User: The target is cell division protein SepF from unclassified Candidatus Altiarchaeales, possibly just one domain of it.

Target: MGVLDIFSGGKPGREEEIDINEFLEGISHVDEDTAKAWVEVMKLERAEDVDSITSKLEANNIVVIDISPMLKNKEGIKKSVMELKKVCLEIDGDIGRVSSHQIIAVPEGMRVRKS

Starting nanobody, numbered sequentially: EVQLQASGGGFVQPGGSLRLSCAASGYTLSRDSMGWFRQAPGKEREFVSAISRYSGSDTYYADSVKGRFTISRDNSKNTVYLQMNSLRAEDTATYYCAPFLDGWDPYDEDDYLYWGQGTQVTVSS

Model: Every structure and outcome here reflects a computed prediction, not a laboratory measurement.

User: For the first round, predict how mutating the binder's leucine 113 to alanine affects complex formation.

Model: It is predicted to be disfavoured. Leu113, in CDR3, rests against the target's Val81 and Met82, and alanine leaves no reliable pose. This design seems to need the larger hydrophobic side chain, so the starting sequence stays.

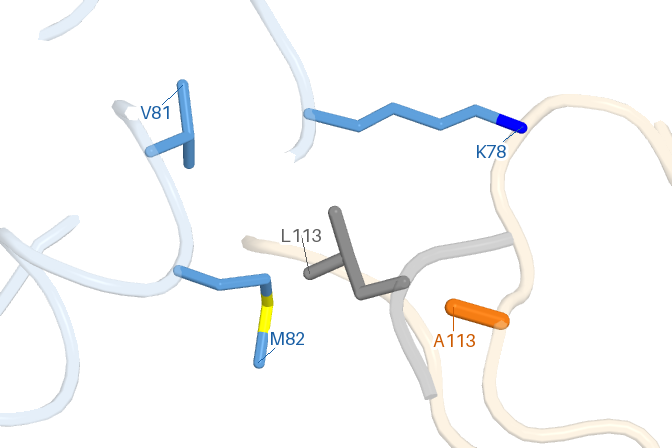
Leucine 113 to alanine near the target's Val81 and Met82, with the old side chain gray, the new orange and target residues blue. These views use one predicted model apiece and draw its polar contacts as dashes; the discussion ignores those that don't recur across predictions.

User: What affinity change is expected from glycine 56 to proline?

Model: None to speak of is predicted. Neither residue at this CDR2 position keeps contact with the target, and the mutation is dropped.

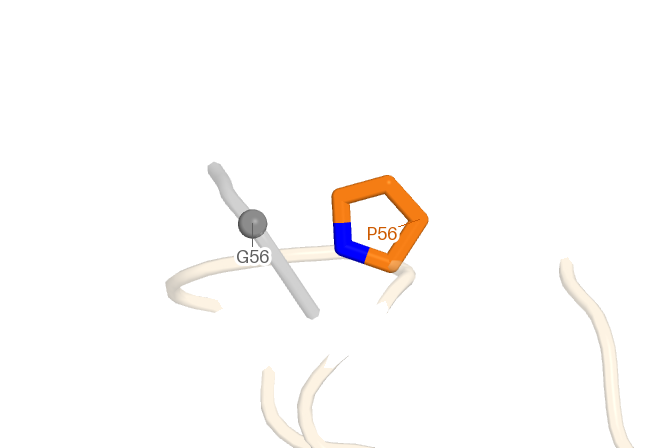
Glycine 56 to proline, with no target residue nearby.

User: Is predicted binding better after aspartate 32 to serine, glycine 103 to isoleucine and leucine 113 to alanine together?

Model: Better, yes, and this becomes the running best. In CDR3, Gly103 only grazed the target's Arg97, whereas Ile103 makes a backbone hydrogen bond to it and packs against Ile77 and Val81, hydrophobic partners well suited to isoleucine. In CDR1, Ser32 gives up the salt bridge to target Lys85. Ala113 still reaches target Met82, now joined by the binder's Leu101. This round alone cannot apportion the credit.

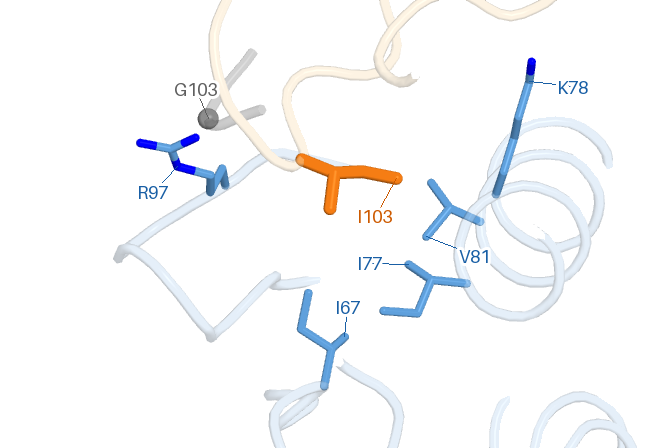
Glycine 103 to isoleucine near the target's Ile77, Val81 and Arg97.

User: Should I prioritize changing alanine 113 back to leucine?

Model: No, predicted binding falls, so alanine stays. Either residue touches target Met82, but with leucine the binder's Leu101 loses Met82 and Lys85, and its Asp102 loses a salt bridge to target Lys114. Leucine helped the starting design, so the preferred size here apparently depends on the surrounding residues.

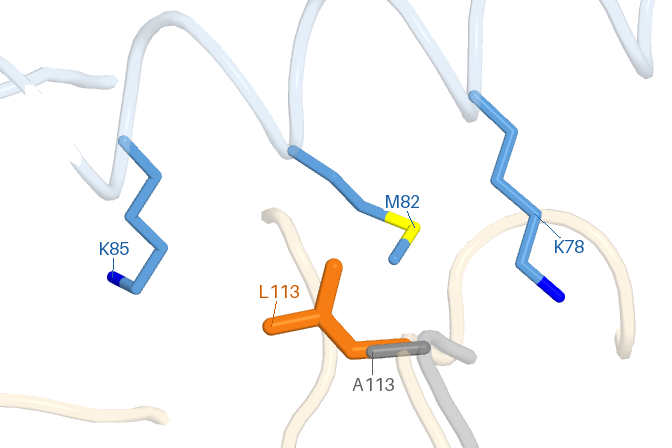
Alanine 113 to leucine near the target's Lys78, Met82 and Lys85.

User: Is binding gained or reduced with arginine 31 to glutamate, aspartate 102 to glutamate and isoleucine 103 to lysine?

Model: Sharply reduced in the prediction, with no dependable pose. Reversing the charge of Arg31, which pairs with target Asp92, could cause repulsion. So could placing lysine on the hydrophobic patch amid the target's basic residues, while Glu102 may be too long for the bridge to target Lys114. Any of these could be responsible.

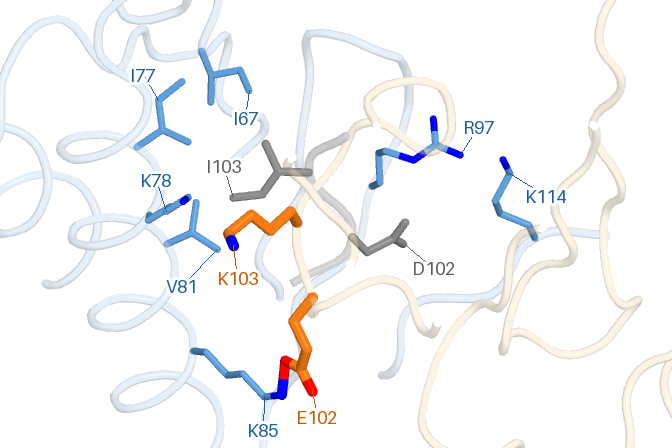
Isoleucine 103 to lysine and aspartate 102 to glutamate near the target's Ile77, Val81, Arg97 and Lys114.

User: Claim: arginine 31 to asparagine gives a better predicted binder than the running best. Agree or disagree?

Model: Disagree; it is predicted to bind worse. Arg31 bridges to target Asp92, hydrogen-bonds to the Gly93 backbone and lies against Arg111 despite their like charges. Short, neutral asparagine holds none of these, and the binder's Tyr54 also loses target Val112.

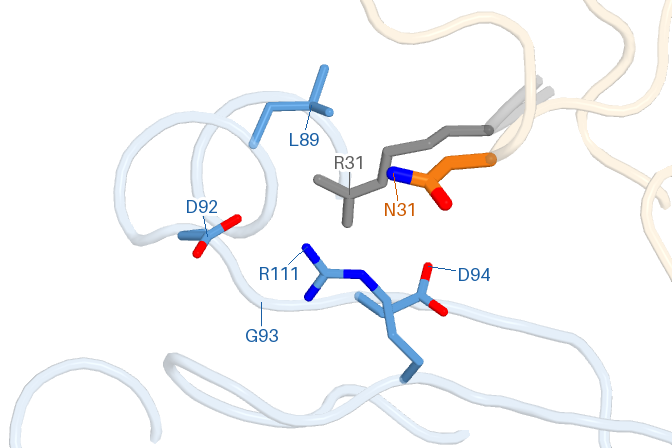
Arginine 31 to asparagine near the target's Asp92, Gly93 and Arg111.

User: Predict the effect on complex formation of tyrosine 54 to serine, leucine 101 to glutamate and aspartate 110 to glutamine.

Model: It is predicted to be strongly disfavoured, and no convincing pose emerges. On the target, Tyr54 covered Val112 and Lys114, Leu101 lay against Lys78, Met82 and Lys85, and Asp110 paired with Lys74. Packing and charge pairing are probably both sacrificed, in unknown proportions.

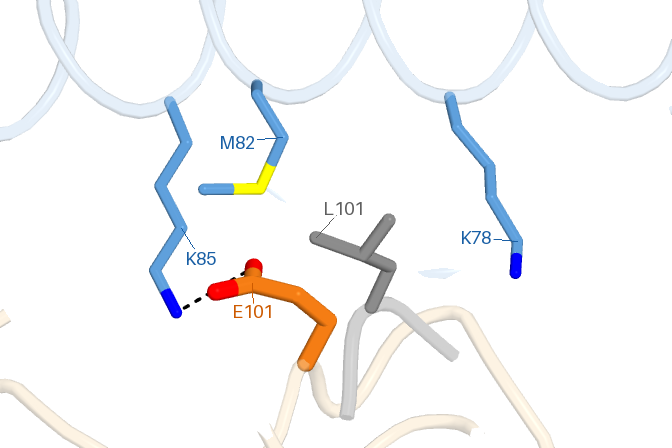
Leucine 101 to glutamate near the target's Lys78, Met82 and Lys85.

User: What affinity change is expected from aspartate 102 to arginine, isoleucine 103 to phenylalanine and tryptophan 104 to threonine?

Model: A large predicted decrease, again without a reliable pose. Arginine may repel target Lys114, phenylalanine may crowd Ile77 and Val81, and threonine offers much less surface to Lys74 and Ile77. These effects cannot be separated here.

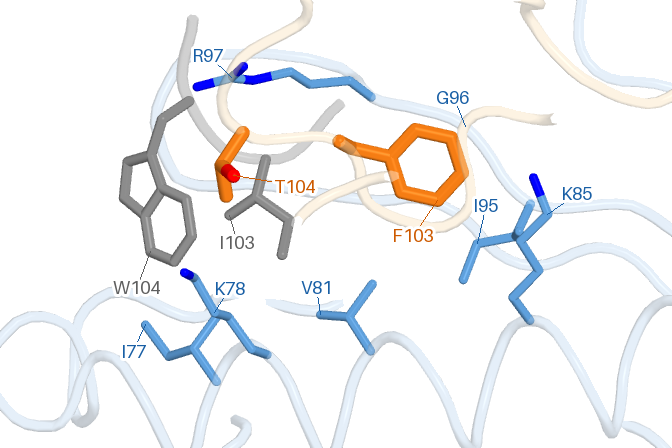
Isoleucine 103 to phenylalanine and tryptophan 104 to threonine near the target's Ile77, Val81 and Arg97.

User: Is binding better after tyrosine 112 to aspartate, or not?

Model: Not; it is predicted to be far worse. This CDR3 tyrosine's backbone hydrogen bond to target Lys78 disappears, and the binder's Ile103 and Trp104 lose their respective contacts with target Ile77 and Arg97. Since aspartate has the same backbone, the ring may be supporting the loop's shape.

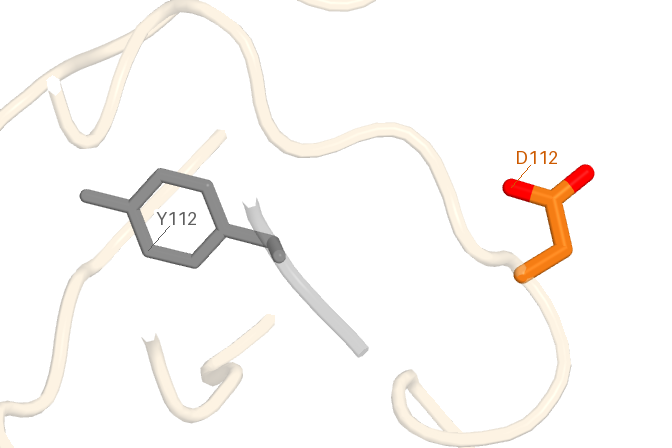
Tyrosine 112 to aspartate, with no target residue close enough to draw.

User: Should I prioritize serine 55 to threonine?

Model: No particular reason; predicted binding is about unchanged, so serine stays. In CDR2, it skims target Lys114, and threonine merely brushes Arg113 as well. The binder's Arg31 stops packing against target Arg111, at no evident cost.

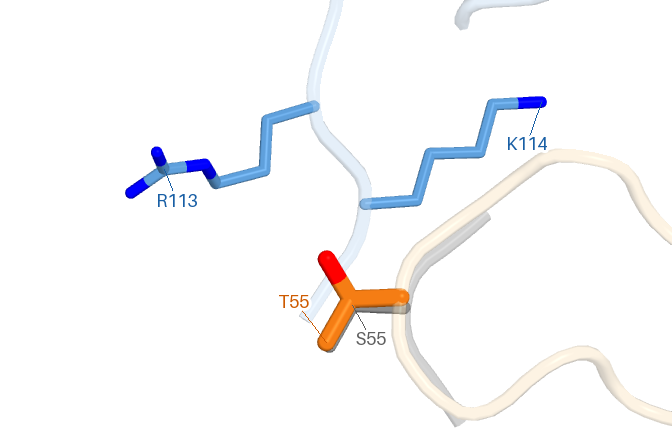
Serine 55 to threonine near the target's Arg113 and Lys114.

User: Is binding gained or reduced with alanine 113 to arginine?

Model: Greatly reduced, by prediction, with no credible pose. A long cation probably fits poorly against target Met82, close to the positive Lys78.

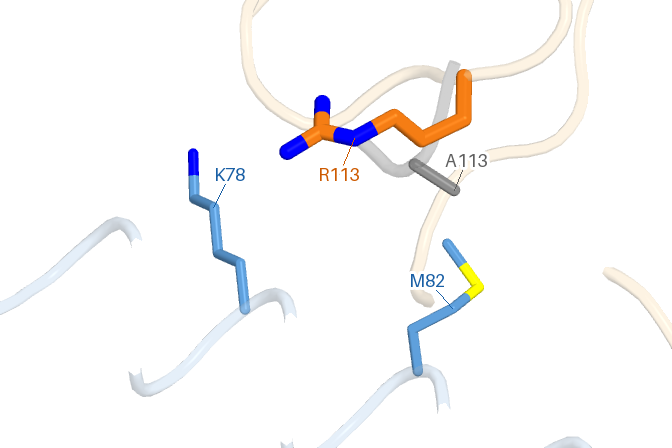
Alanine 113 to arginine near the target's Lys78 and Met82.

User: Claim: aspartate 102 to glutamine improves predicted binding over the running best. Agree?

Model: Disagree; it is predicted to bind far worse, and the pose becomes uncertain. Glutamine is longer and cannot form the salt bridge to target Lys114, suggesting that a short acid matters here.

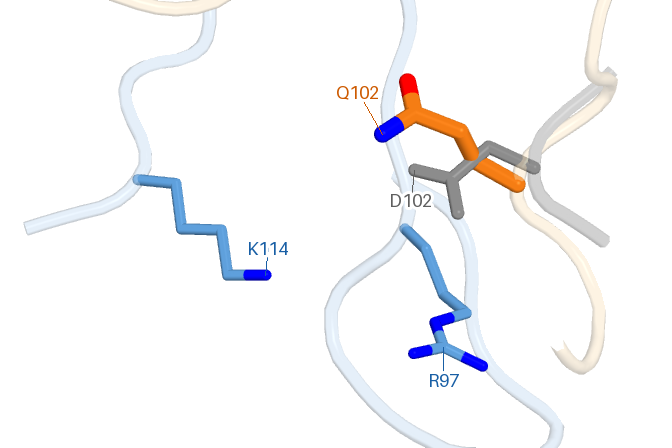
Aspartate 102 to glutamine near the target's Arg97 and Lys114.

User: Predict what phenylalanine 100 to glycine does to complex formation.

Model: It is predicted to be strongly favoured, giving a new running best. Phe100, in CDR3, had no lasting target contact, and glycine only grazes Lys85. The gains lie elsewhere: the binder's Arg31 packs against target Leu89, Ser32 hydrogen-bonds to Lys85, and Asp102 to the Arg97 backbone, although Leu101 leaves Lys85. Removing the ring may let the loops settle more favourably.

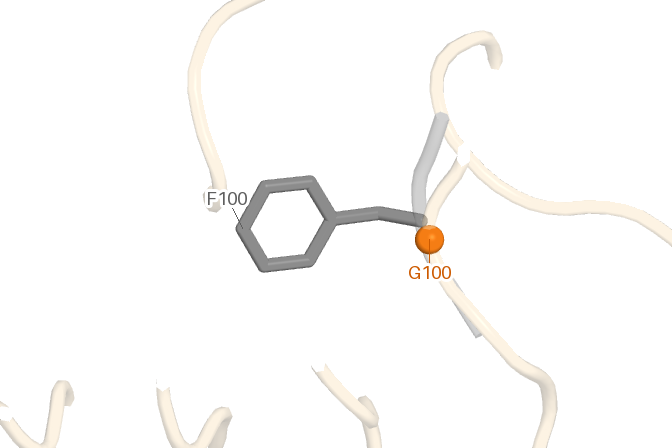
Phenylalanine 100 to glycine, with no target residue close enough to draw.

User: What affinity change is expected from tryptophan 104 to alanine?

Model: A large predicted decrease. The broad ring covered the target's Lys74, Ile77 and Lys78, whereas alanine only just reaches Arg97. The binder's Asp102 also loses target Arg97 and Lys114, and Ile103 loses Ile77, so tryptophan probably anchors this stretch of CDR3.

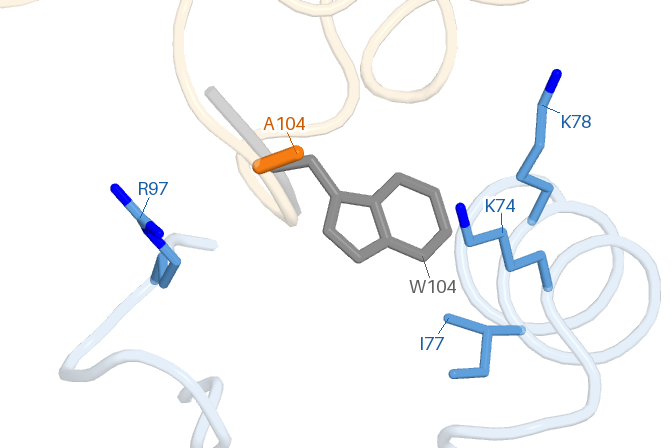
Tryptophan 104 to alanine near the target's Lys74, Ile77, Lys78 and Arg97.

User: Is binding better after serine 33 to aspartate, or not?

Model: Better, the prediction says, and it joins the running best. Neither residue at this CDR1 position steadily touches the target. Yet the binder's Trp104 now reaches target Ile67 and Leu71, and Ile103 regains its backbone hydrogen bond to Arg97. The effect looks indirect, and the contacts do not reveal its cause.

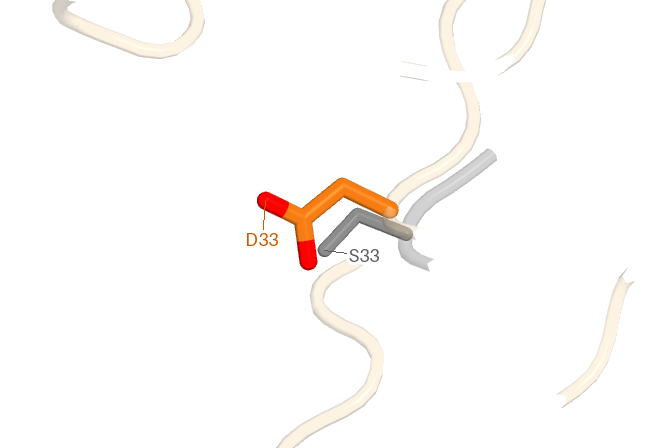
Serine 33 to aspartate, with no target residue close enough to draw.

User: Should I prioritize arginine 31 to lysine?

Model: No, predicted binding falls. Lysine keeps the contacts with target Lys85 and Leu89 but loses the Asp94 salt bridge and the hydrogen bond to the Gly93 backbone. Charge alone seems insufficient: arginine's longer reach and forked tip probably matter.

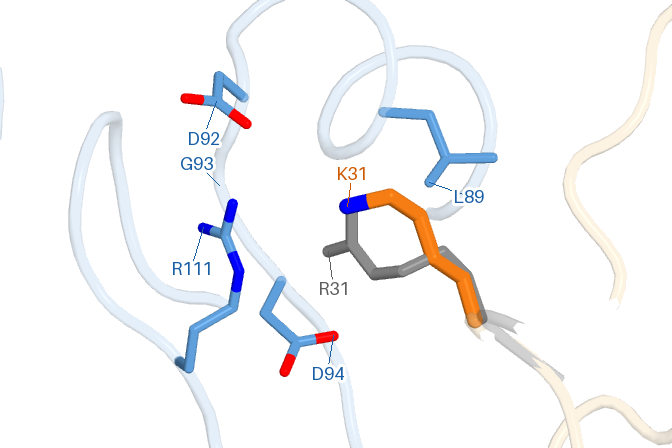
Arginine 31 to lysine near the target's Leu89, Gly93 and Asp94.

User: Is binding gained or reduced with tyrosine 54 to isoleucine?

Model: Reduced, according to the prediction. This CDR2 residue trades the target's Val112 and Lys114 for Arg113. The binder's Arg31 gains a bridge to target Asp92, but Trp104 loses Ile67 and Leu71. A flat ring seems to suit this spot better than a branched chain.

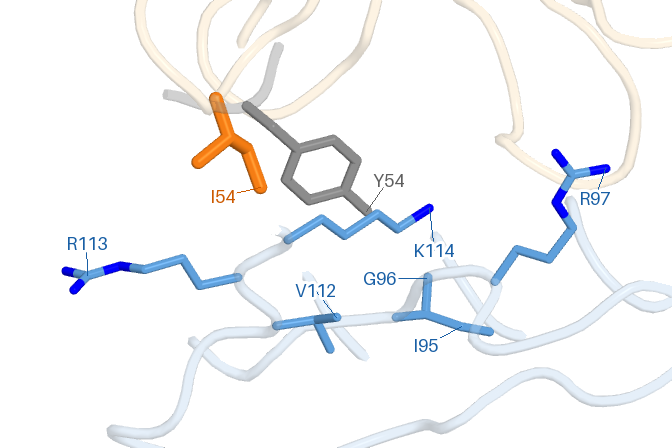
Tyrosine 54 to isoleucine near the target's Val112, Arg113 and Lys114.

User: Claim: serine 55 to tryptophan, aspartate 102 to glutamine and aspartate 105 to tryptophan together beat the running best. Agree?

Model: Disagree; predicted binding is far worse, and the pose shifts. Trp55 loses serine's hydrogen bond to the target's Lys114 backbone, Gln102 loses the salt bridge to Lys114, and Trp105 abandons the one to Arg97. Trp105 packs against target Lys78, Val81 and Met82 instead, apparently without compensating. Gln102 was harmful alone earlier, but its share here is unknown.

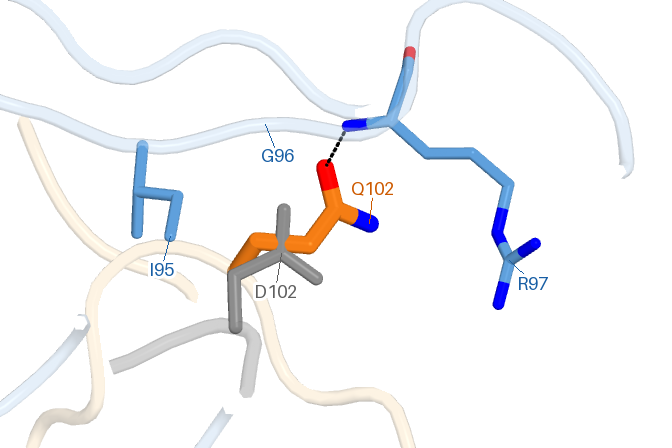
Aspartate 102 to glutamine near the target's Ile95, Gly96 and Arg97.

User: Which design is best overall?

Model: The one carrying Ser32, Asp33, Gly100, Ile103 and Ala113, predicted to bind far better than the start, with a confidently modelled interface: EVQLQASGGGFVQPGGSLRLSCAASGYTLSRSDMGWFRQAPGKEREFVSAISRYSGSDTYYADSVKGRFTISRDNSKNTVYLQMNSLRAEDTATYYCAPGLDIWDPYDEDDYAYWGQGTQVTVSS

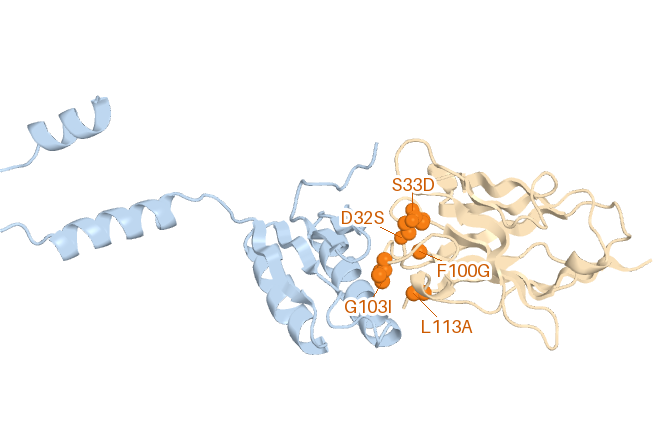
The final complex, with the target pale blue, the binder pale orange and side chains that differ from the start as orange spheres.

User: What does this target want from a binder?

Model: The predictions favour hydrophobic CDR3 side chains on the target's helical face: Trp104 against Ile67, Leu71, Lys74 and Ile77, Ile103 against Ile77 and Val81, and Leu101 and a small Ala113 against Met82. Around these, the binder's aspartates meet the target's positive charges: Asp102 with Lys114, Asp105 with Arg97, and Asp108 and Asp110 with Lys74. Elsewhere, they favour Arg31 reaching target Gly93 and Asp94, and Tyr54 covering Val112 and Lys114.

The binder's Gly100, Asp33 and Tyr112 seem to help indirectly, perhaps by shaping the loops. The predictions argue against shrinking Trp104, neutralizing Asp102, replacing Arg31 even with lysine, or enlarging Ala113 once the surrounding mutations are in place.